Shaping a nanobody against an acyl-CoA-binding protein

An arginine in a loop between helices marks one edge of this site on the acyl-CoA-binding protein from Comamonadaceae. From there the surface runs across helices bearing leucines, tyrosines and lysines to another loop. All structures and outcomes here are computed, and none has been tested in the laboratory.

The target sequence is: MSDLNTAFEAAKEAALNMSERPDNQTLLKLYGLYKQGAHGDNNEPKPGFTDFVASAKWNAWNQCKGMAQDDAKQQYIDMIQELL

The starting binder, a nanobody, is: EVQLQASGGGLVQAGGSLRLSCAASGRTNFRLATAWFRQAPGKEREFVTAIDWIFGITSYTDSVKGRFTISRDNAKNTVYLEMNSLKPEDTAVYYCATQGFFEDGGVGSLEAYTYWGQGTQVTVSS

Backbone model:
Amino acid sequence: MSDLNTAFEAAKEAALNMSERPDNQTLLKLYGLYKQGAHGDNNEPKPGFTDFVASAKWNAWNQCKGMAQDDAKQQYIDMIQELL
Amino acid sequence: EVQLQASGGGLVQAGGSLRLSCAASGRTNFRLATAWFRQAPGKEREFVTAIDWIFGITSYTDSVKGRFTISRDNAKNTVYLEMNSLKPEDTAVYYCATQGFFEDGGVGSLEAYTYWGQGTQVTVSS
């Protein structure tokens, strides 16, 4: 468990060092997995419809609802590793 | 470590125009939005406009709608702010900022932005 959390935090830093931008779908999926891993299920109110970035981030997190935090952390780590 | 360089400010008469630039370098691959904020003396920094890097959608505060236009040039890694019909109330230091991947908050929220450029002064005389 501590090794998973250490790897999860390291993958956050590794994401910032990528040499190429992932496509938008991949970026939003990474965001959702990150939030699910770090915080669990999305229980935040949906943003106003005119804030499209916040709405896309909220939806990406909401699509992970029900996934165990450790599973989300592992999927996030795996996905970052594939992109490096 | 995104580095942002804002330029293009100056002194202009009311009704005039200016174009601000925000050039980005460094680790830009995970930015989600770039915004302009402004701060007049004695006031808090306020949102002016933003463009997102996902959909290309623009947002404007009400007081600048129809007068200001934000745009981006992906090849130059630069965001522009075209300011027309300038008013003395637009006088402020203008800052560009970039929302990173991990920040929460909407594009109009100061807390959503991790990386900030130095300001460029815009002064509109009557």
């Amino acid at each position: 468990m501590s090794d998973l959390n250490t790897a999860f935090e390291a993958a956050k830093e590794a994401a910032l060092n990528m040499s190429e931008r992932p496509d938008n779908q991949t970026l939003l999926k990474l965001y959702g997995l990150y939030k699910q891993g770090a915080h669990g299920d999305n229980n935040e109110p949906k943003p106003g419809f005119t804030d499209f970035v916040a709405s896309a981030k909220w939806n990406a997190w909401n699509q992970c609802k029900g996934m165990a935090q450790d599973d989300a952390k592992q999927q996030y780590i795996d996905m970052i590793q594939e992109l490096l | 470590e995104v580095q942002l360089q804002a330029s293009g400010g100056g002194l202009v008469q009311a009704g005039g125009s200016l174009r601000l630039s925000c050039a980005a370098s460094g680790r830009t691959n995970f930015r989600l939005a770039t915004a302009w904020f402004r701060q007049a003396p004695g006031k808090e920094r306020e949102f002016v406009t933003a463009i997102d890097w996902i959909f290309g959608i623009t947002s404007y505060t009400d007081s600048v709608k129809g007068r200001f236009t934000i745009s981006r040039d992906n090849a130059k890694n630069t965001v522009y702010l075209e300011m027309n019909s300038l008013k003395p109330e637009d006088t402020a230091v203008y800052y560009c900022a970039t929302q990173g991947f991990f920040e929460d908050g909407g594009v109009g929220s100061l807390e959503a932005y991790t990386y900030w450029g130095q300001g460029t002064q815009v002064t509109v005389s009557s």

Numbering runs sequentially along each chain and follows no antibody scheme. The binder meets the target through its loops CDR1, CDR2 and CDR3. Each trial makes one or more swaps in the reference, the best design so far, and is compared with it.

If you swap I to F at position 54, in CDR2, what outcome would you anticipate? A predicted improvement in binding. Isoleucine touches only the target's N24, to which its backbone hydrogen-bonds. Phenylalanine keeps that hold and extends to the target's L27, L28 and V53, so covering this hydrophobic patch probably explains the gain. This design becomes the reference.

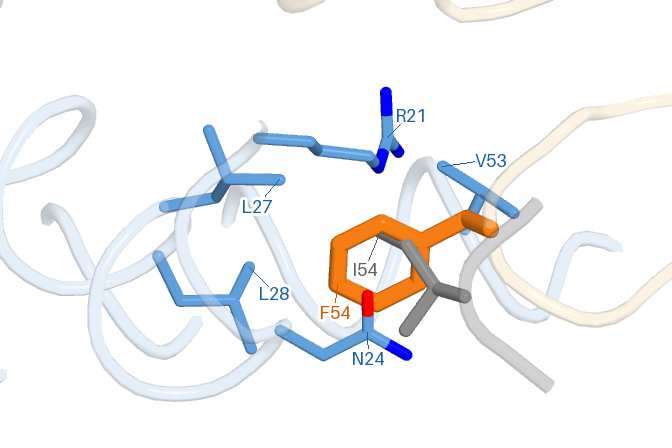
I to F at position 54 beside target N24, L27, L28 and V53, with the old side chain gray, the new one orange and target residues blue. These views use one predicted model apiece and draw its polar contacts as dashes; the text counts only contacts that most of the models share.

Is binding unaffected by combining N to L at position 29 and L to V at position 32, in CDR1, with F to R at position 55, in CDR2? No, it is predicted to drop, and no reliable pose emerges. In the reference, binder N29 hydrogen-bonds to the backbone of target M18, which a leucine side chain cannot do. Binder L32 rests on target V53, and binder F55 on target F52 and V53. The blame cannot be assigned to one swap, and all are discarded.

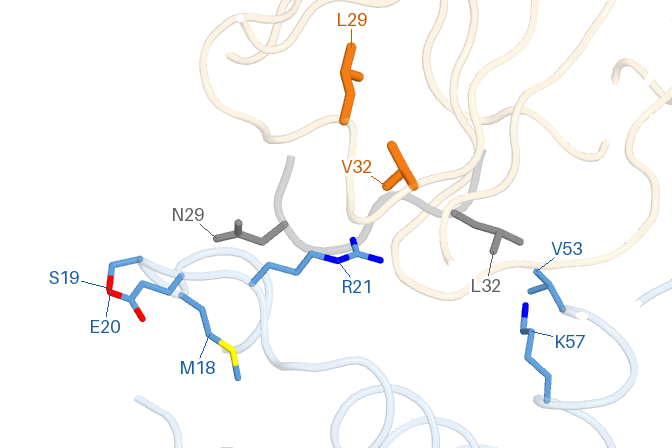
N to L at 29 and L to V at 32, laid onto the earlier pose near target M18, R21 and V53.

What does L to V at position 32 do on its own? Nothing meaningful: predicted affinity holds steady. The shorter valine still reaches the target's V53, which seems to be enough. This points toward position 29 or 55 in the previous decline. The reference keeps leucine.

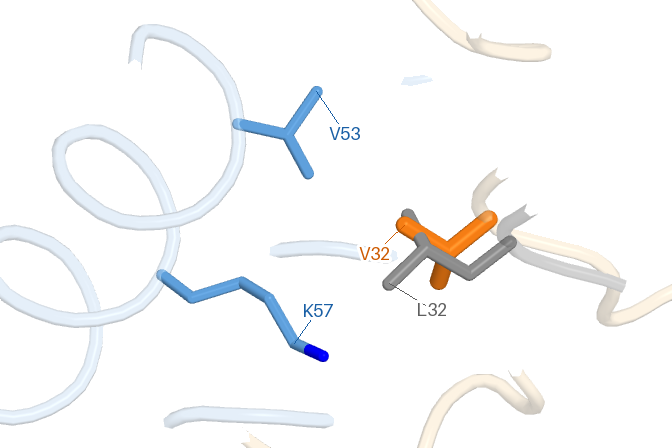
L to V at position 32 with target V53 and K57.

What would you expect from F to I at position 102, in CDR3? A large decline in predicted binding. Phenylalanine lies against the target's L30, Y31 and Y34, whereas the isoleucine variant cannot be placed with confidence. A branched aliphatic chain is probably a poor substitute for a flat ring among these tyrosines. Phenylalanine stays.

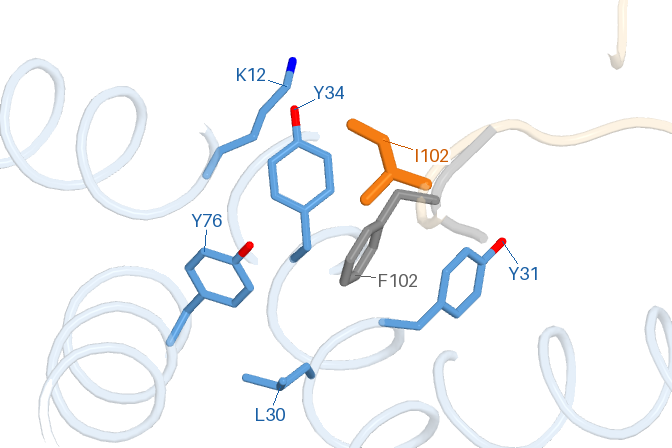
F to I at position 102 among target L30, Y31 and Y34.

Would F to G at position 101, also in CDR3, leave binding unchanged? No, it is predicted to fall sharply, again without a dependable pose. The ring sits against the target's L27, L28, Y31 and K57. Glycine removes that packing and makes the loop more flexible, and either effect could contribute. The swap is dropped.

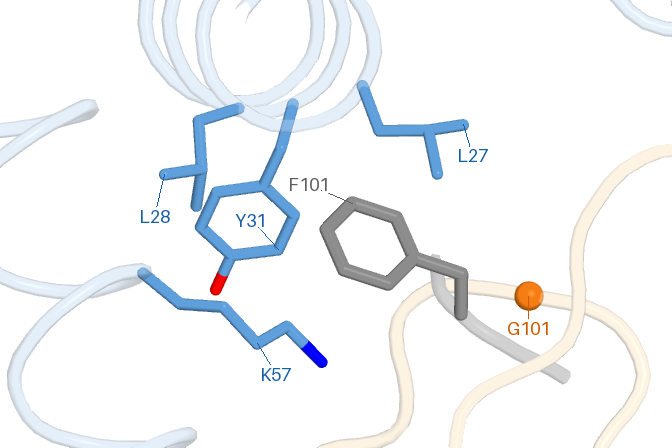
F to G at position 101, laid onto the earlier pose near target L27, L28, Y31 and K57.

What does F to L at position 101 do to affinity? It is predicted to raise it. Leucine touches less of the target but retains L27 and Y31, along with the backbone hydrogen bond to K57. The binder's G100 now bonds to target K57 through its backbone too. The position seems to need hydrophobic bulk, with leucine letting the loop settle better than a ring does. This is the new reference.

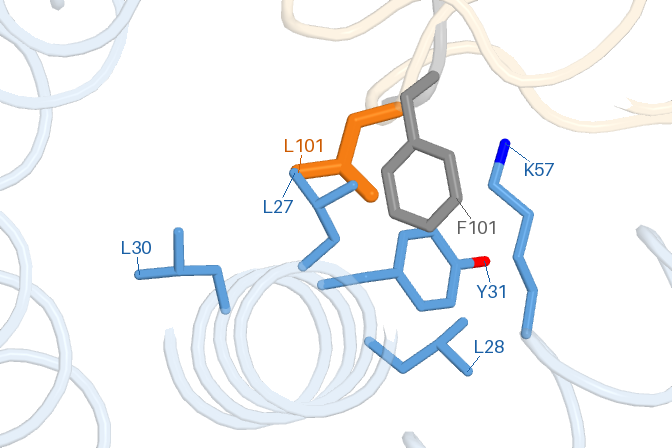
F to L at position 101 with target L27, Y31 and K57.

If you try A to E at position 33, in CDR1, what follows? Essentially no change in predicted binding. Alanine only grazes the target's V53. Glutamate packs against it but brings a negative charge near the target's D51, so the effects may cancel. Alanine remains in the reference.

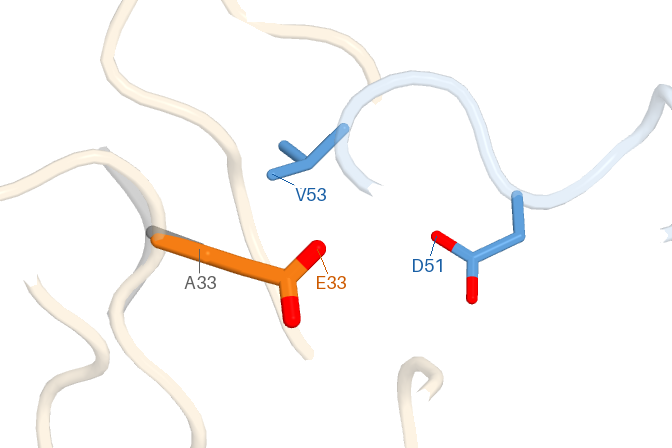
A to E at position 33 near target D51 and V53.

Is it true that E to D at position 103, in CDR3, leaves binding unaffected? Yes, the prediction is essentially the same. Both residues hydrogen-bond to the target's K57 through their backbone, so side-chain length plausibly matters little. The bond from binder G100 to that lysine disappears without evident cost. The reference is unchanged.

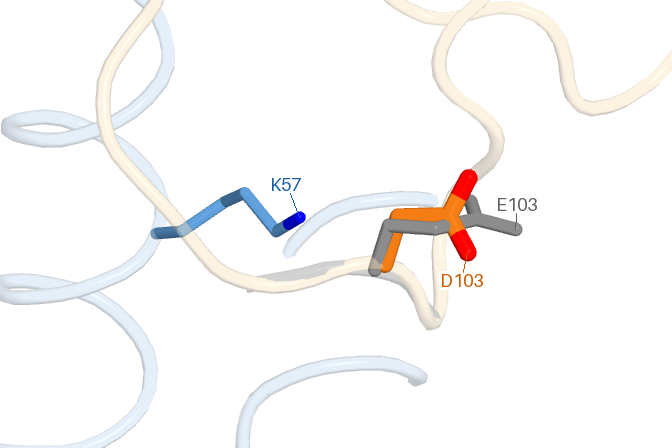
E to D at position 103 beside target K57.

What happens to affinity with L to V at position 32, together with W to L at position 53 and I to R at position 57 in CDR2? It is predicted to rise. Valine eases away from the target's V53 and K57, leucine preserves the backbone hydrogen bond to target R21, and arginine lies on target F52 as isoleucine did. The binder's F54 trades target F52 and V53 for L27. These contacts offer no clear explanation, and no single swap can be credited. All three enter the reference.

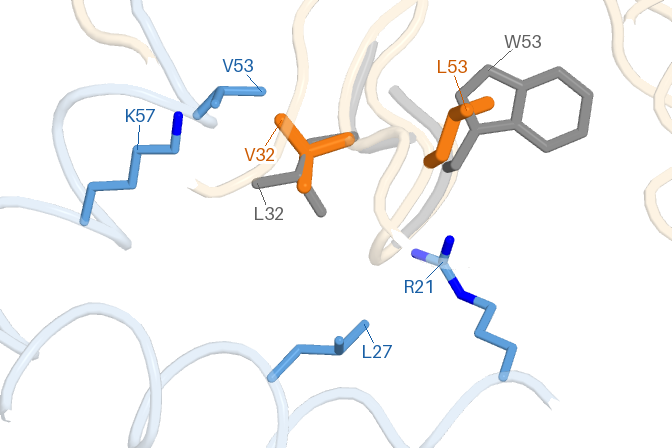
L to V at 32 and W to L at 53 with target R21, L27, V53 and K57.

What would you anticipate from A to E at position 33 in this reference? An improvement in predicted binding. As before, glutamate packs on the target's V53, which alanine hardly reaches, and approaches the like-charged D51. This time the binder's F54 also regains target V53, and binder V107 shifts from there to target D51. The same swap was neutral earlier, so its value appears to depend on its neighbors, perhaps the smaller valine next door. It is carried forward.

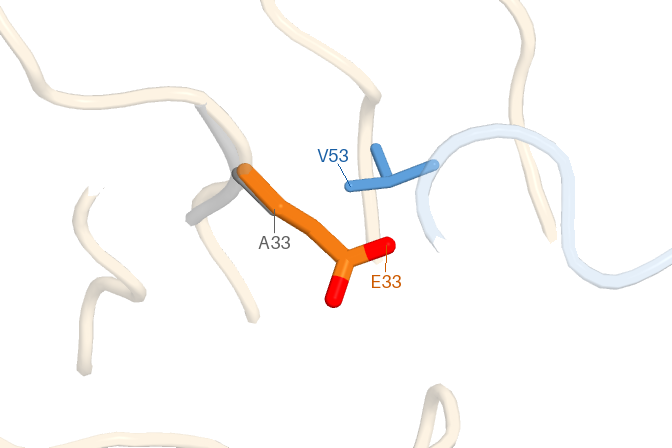
A to E at position 33 against target V53.

Does N to E at position 29 leave binding as it is? No, it is predicted to weaken. Asparagine hydrogen-bonds to the backbone of the target's M18 and R21 and nestles against E20 and R21. Glutamate loses this grip and only brushes target L16, while binder L53 loses its bond to target R21. Asparagine's amide can donate hydrogen bonds, unlike glutamate's carboxylate or the leucine tried earlier, which probably suits it to this loop. It stays.

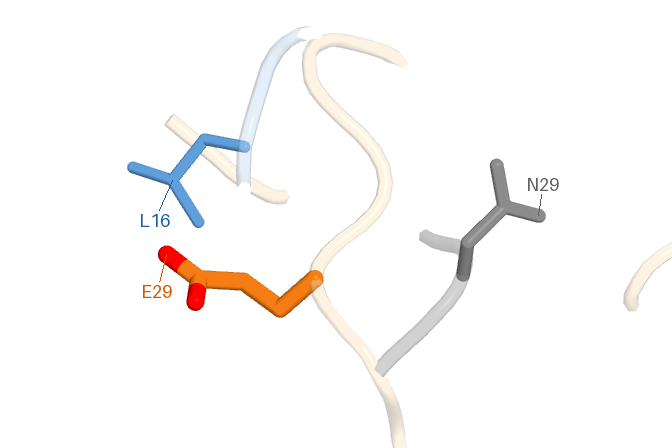
N to E at position 29 near target L16, with the old binder laid onto the new pose.

What does F to Y at position 102 do to affinity? Predicted affinity hardly moves. In the current reference, the ring sits among the target's K12, L16, Y34 and Y76. Tyrosine gives up L16 and adds a hydrogen bond to Y76. Alongside the isoleucine result, this suggests that the aromatic ring matters and the hydroxyl is optional. The reference keeps phenylalanine.

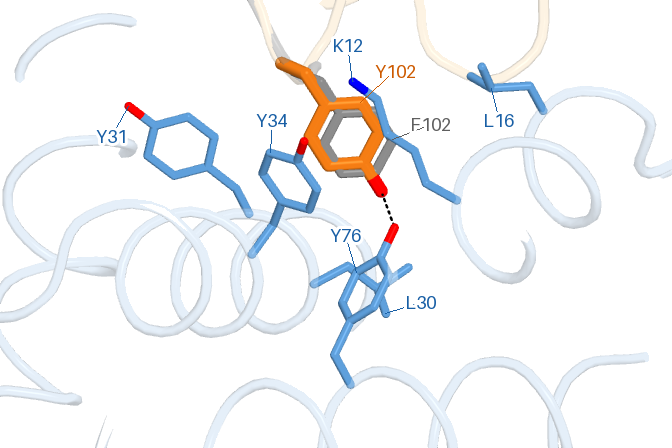
F to Y at position 102 with target K12, L16, Y34 and Y76.

If you swap F to L at position 54, what would you expect? About the same predicted binding. Leucine keeps the target's N24 and L28 but lets go of L27 and V53, while binder F55 picks up target A56. A ring is apparently unnecessary here. Phenylalanine and leucine both reach target L28, which the original isoleucine did not, and that may be the useful contact. The reference stands.

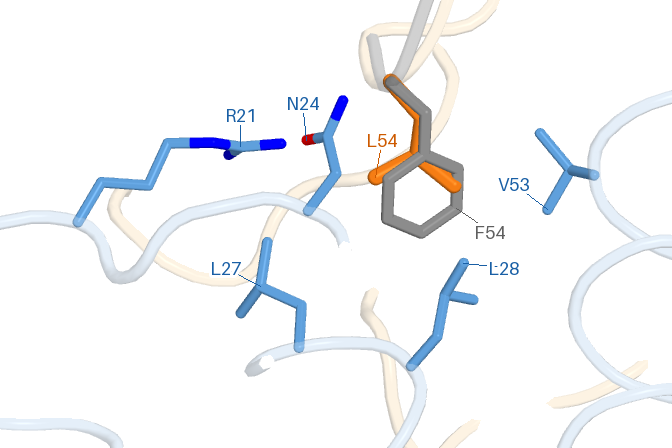
F to L at position 54 with target N24, L27, L28 and V53.

Is binding indifferent to T to F at position 58, in CDR2? Yes, as far as the prediction goes. Both side chains scarcely meet the target's F52, so the added hydrophobic surface seems to have nothing to bury itself against. Threonine is retained.

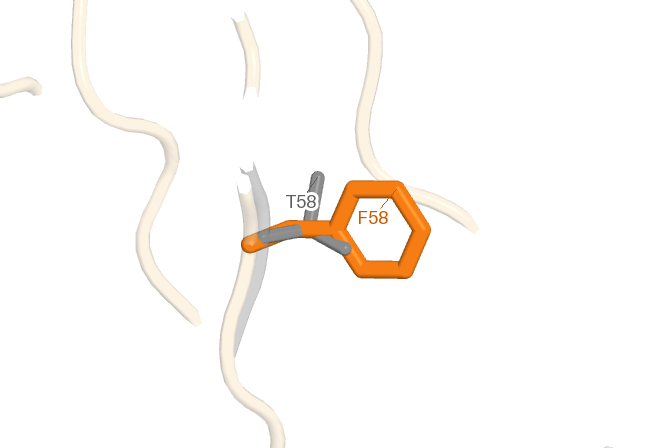
T to F at position 58, with no target residue close enough to be drawn.

How does D to A at position 104, in CDR3, affect affinity? It is predicted to lower it. Aspartate forms a salt bridge with the target's K35 and both touches and hydrogen-bonds to Y31. Alanine makes no lasting contact, so the loss of these polar partnerships is the likely cause. Aspartate stays.

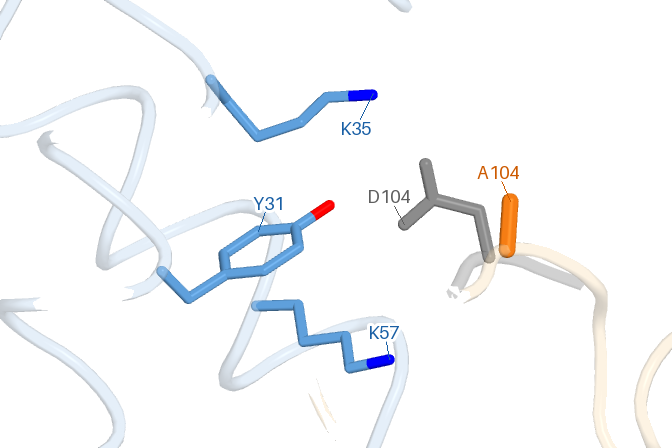
D to A at position 104 near target Y31, K35 and K57.

What outcome would you anticipate from F to Q at position 54? A decline in predicted binding. Glutamine adds a side-chain hydrogen bond to the target's N24 but leaves L27, L28 and V53. The binder's N29 and L53 also each lose a hydrogen bond to target R21. A new polar contact apparently cannot replace the hydrophobic cover, and the swap is set aside.

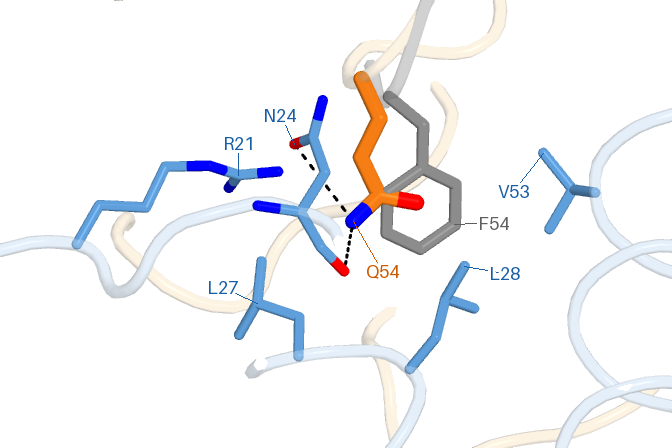
F to Q at position 54 with target R21, N24, L27, L28 and V53.

Would L to K at position 53 leave binding unaffected? No, the modelled binding drops. Leucine, like tryptophan before it, hydrogen-bonds to the target's R21 through its backbone. Lysine loses that bond and lays a positive side chain against the positive arginine, and binder N29 loses its bond to that residue's backbone. Repulsion probably unsettles this edge of the interface. Leucine remains.

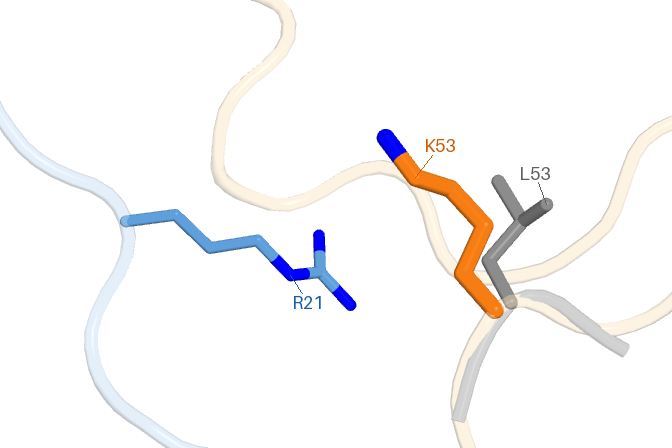
L to K at position 53 beside target R21.

What do F to I at position 54, R to I at position 57 and D to K at position 104 do together? They greatly reduce predicted affinity. Isoleucine at 54 misses the target's L27 and L28, while isoleucine at 57 still rests on target F52. Lysine at 104 forfeits target Y31 and K35, and shares the charge of K35. Earlier single swaps make positions 54 and 104 the suspects, though their shares cannot be separated. None is kept.

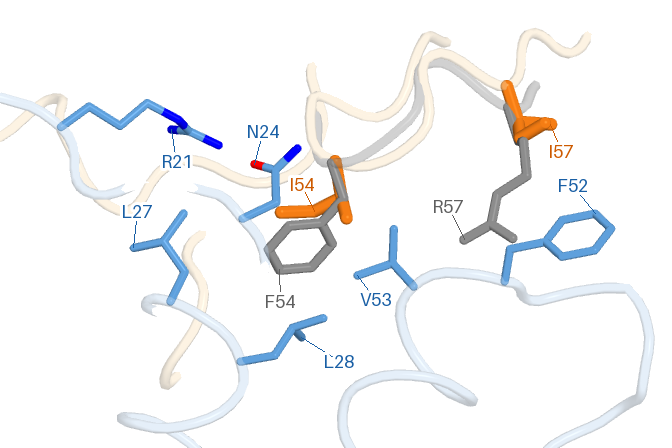
F to I at 54 and R to I at 57 with target N24, L27, L28, F52 and V53.

If you combine R to Q at position 27 and F to T at position 30, in CDR1, with T to I at position 58, what would you expect? Essentially no change in predicted binding. Glutamine loses arginine's salt bridge to the target's E13 but keeps L16 and the hydrogen bond to N17. Threonine holds target L16 while giving up A15, M18, P22 and L27, and position 58 remains peripheral. Binder F102 picks up target A15, but the contacts do not really explain why so much loss is tolerated. The reference is unchanged.

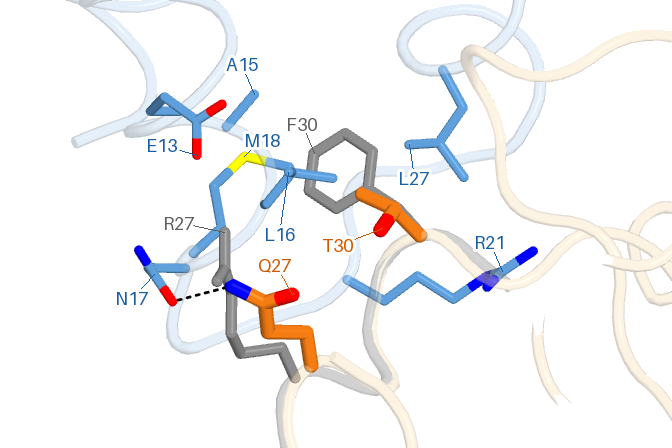
F to T at 30 and R to Q at 27 with target E13, A15, L16, N17 and M18.

The best design overall is the reference established by A to E at position 33. It carries V32, E33, L53, F54, R57 and L101, has a confidently modelled interface, and is predicted to bind far better than the starting nanobody.

Its sequence is: EVQLQASGGGLVQAGGSLRLSCAASGRTNFRVETAWFRQAPGKEREFVTAIDLFFGRTSYTDSVKGRFTISRDNAKNTVYLEMNSLKPEDTAVYYCATQGLFEDGGVGSLEAYTYWGQGTQVTVSS

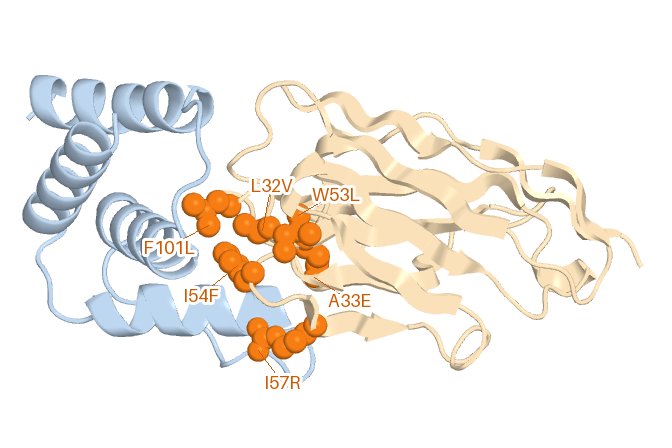
The final complex, with the target pale blue, the binder pale orange and side chains that differ from the start as orange spheres.

For this target, the predictions favor hydrophobic side chains fitted to the helices: phenylalanine or leucine at binder position 54, reaching target L28; leucine at 101, against target L27 and Y31; and an aromatic ring at 102, beside target Y34 and Y76. They favor polar anchors around these, with asparagine at binder position 29 gripping the backbone of the target's M18 to R21 loop and aspartate at 104 pairing with target Y31 and K35. Backbone hydrogen bonds to target R21, N24 and K57 complete the interface. Glutamate at binder position 33 helps in the company of V32, L53 and R57, while positions 58 and 103 tolerate the swaps tried, as do 27 and 30 when changed together.

The predictions argue against glycine at binder position 101, isoleucine at 102, glutamine or isoleucine at 54, glutamate at 29, loss of the acid at 104, and a positive charge at 53 beside the target's R21.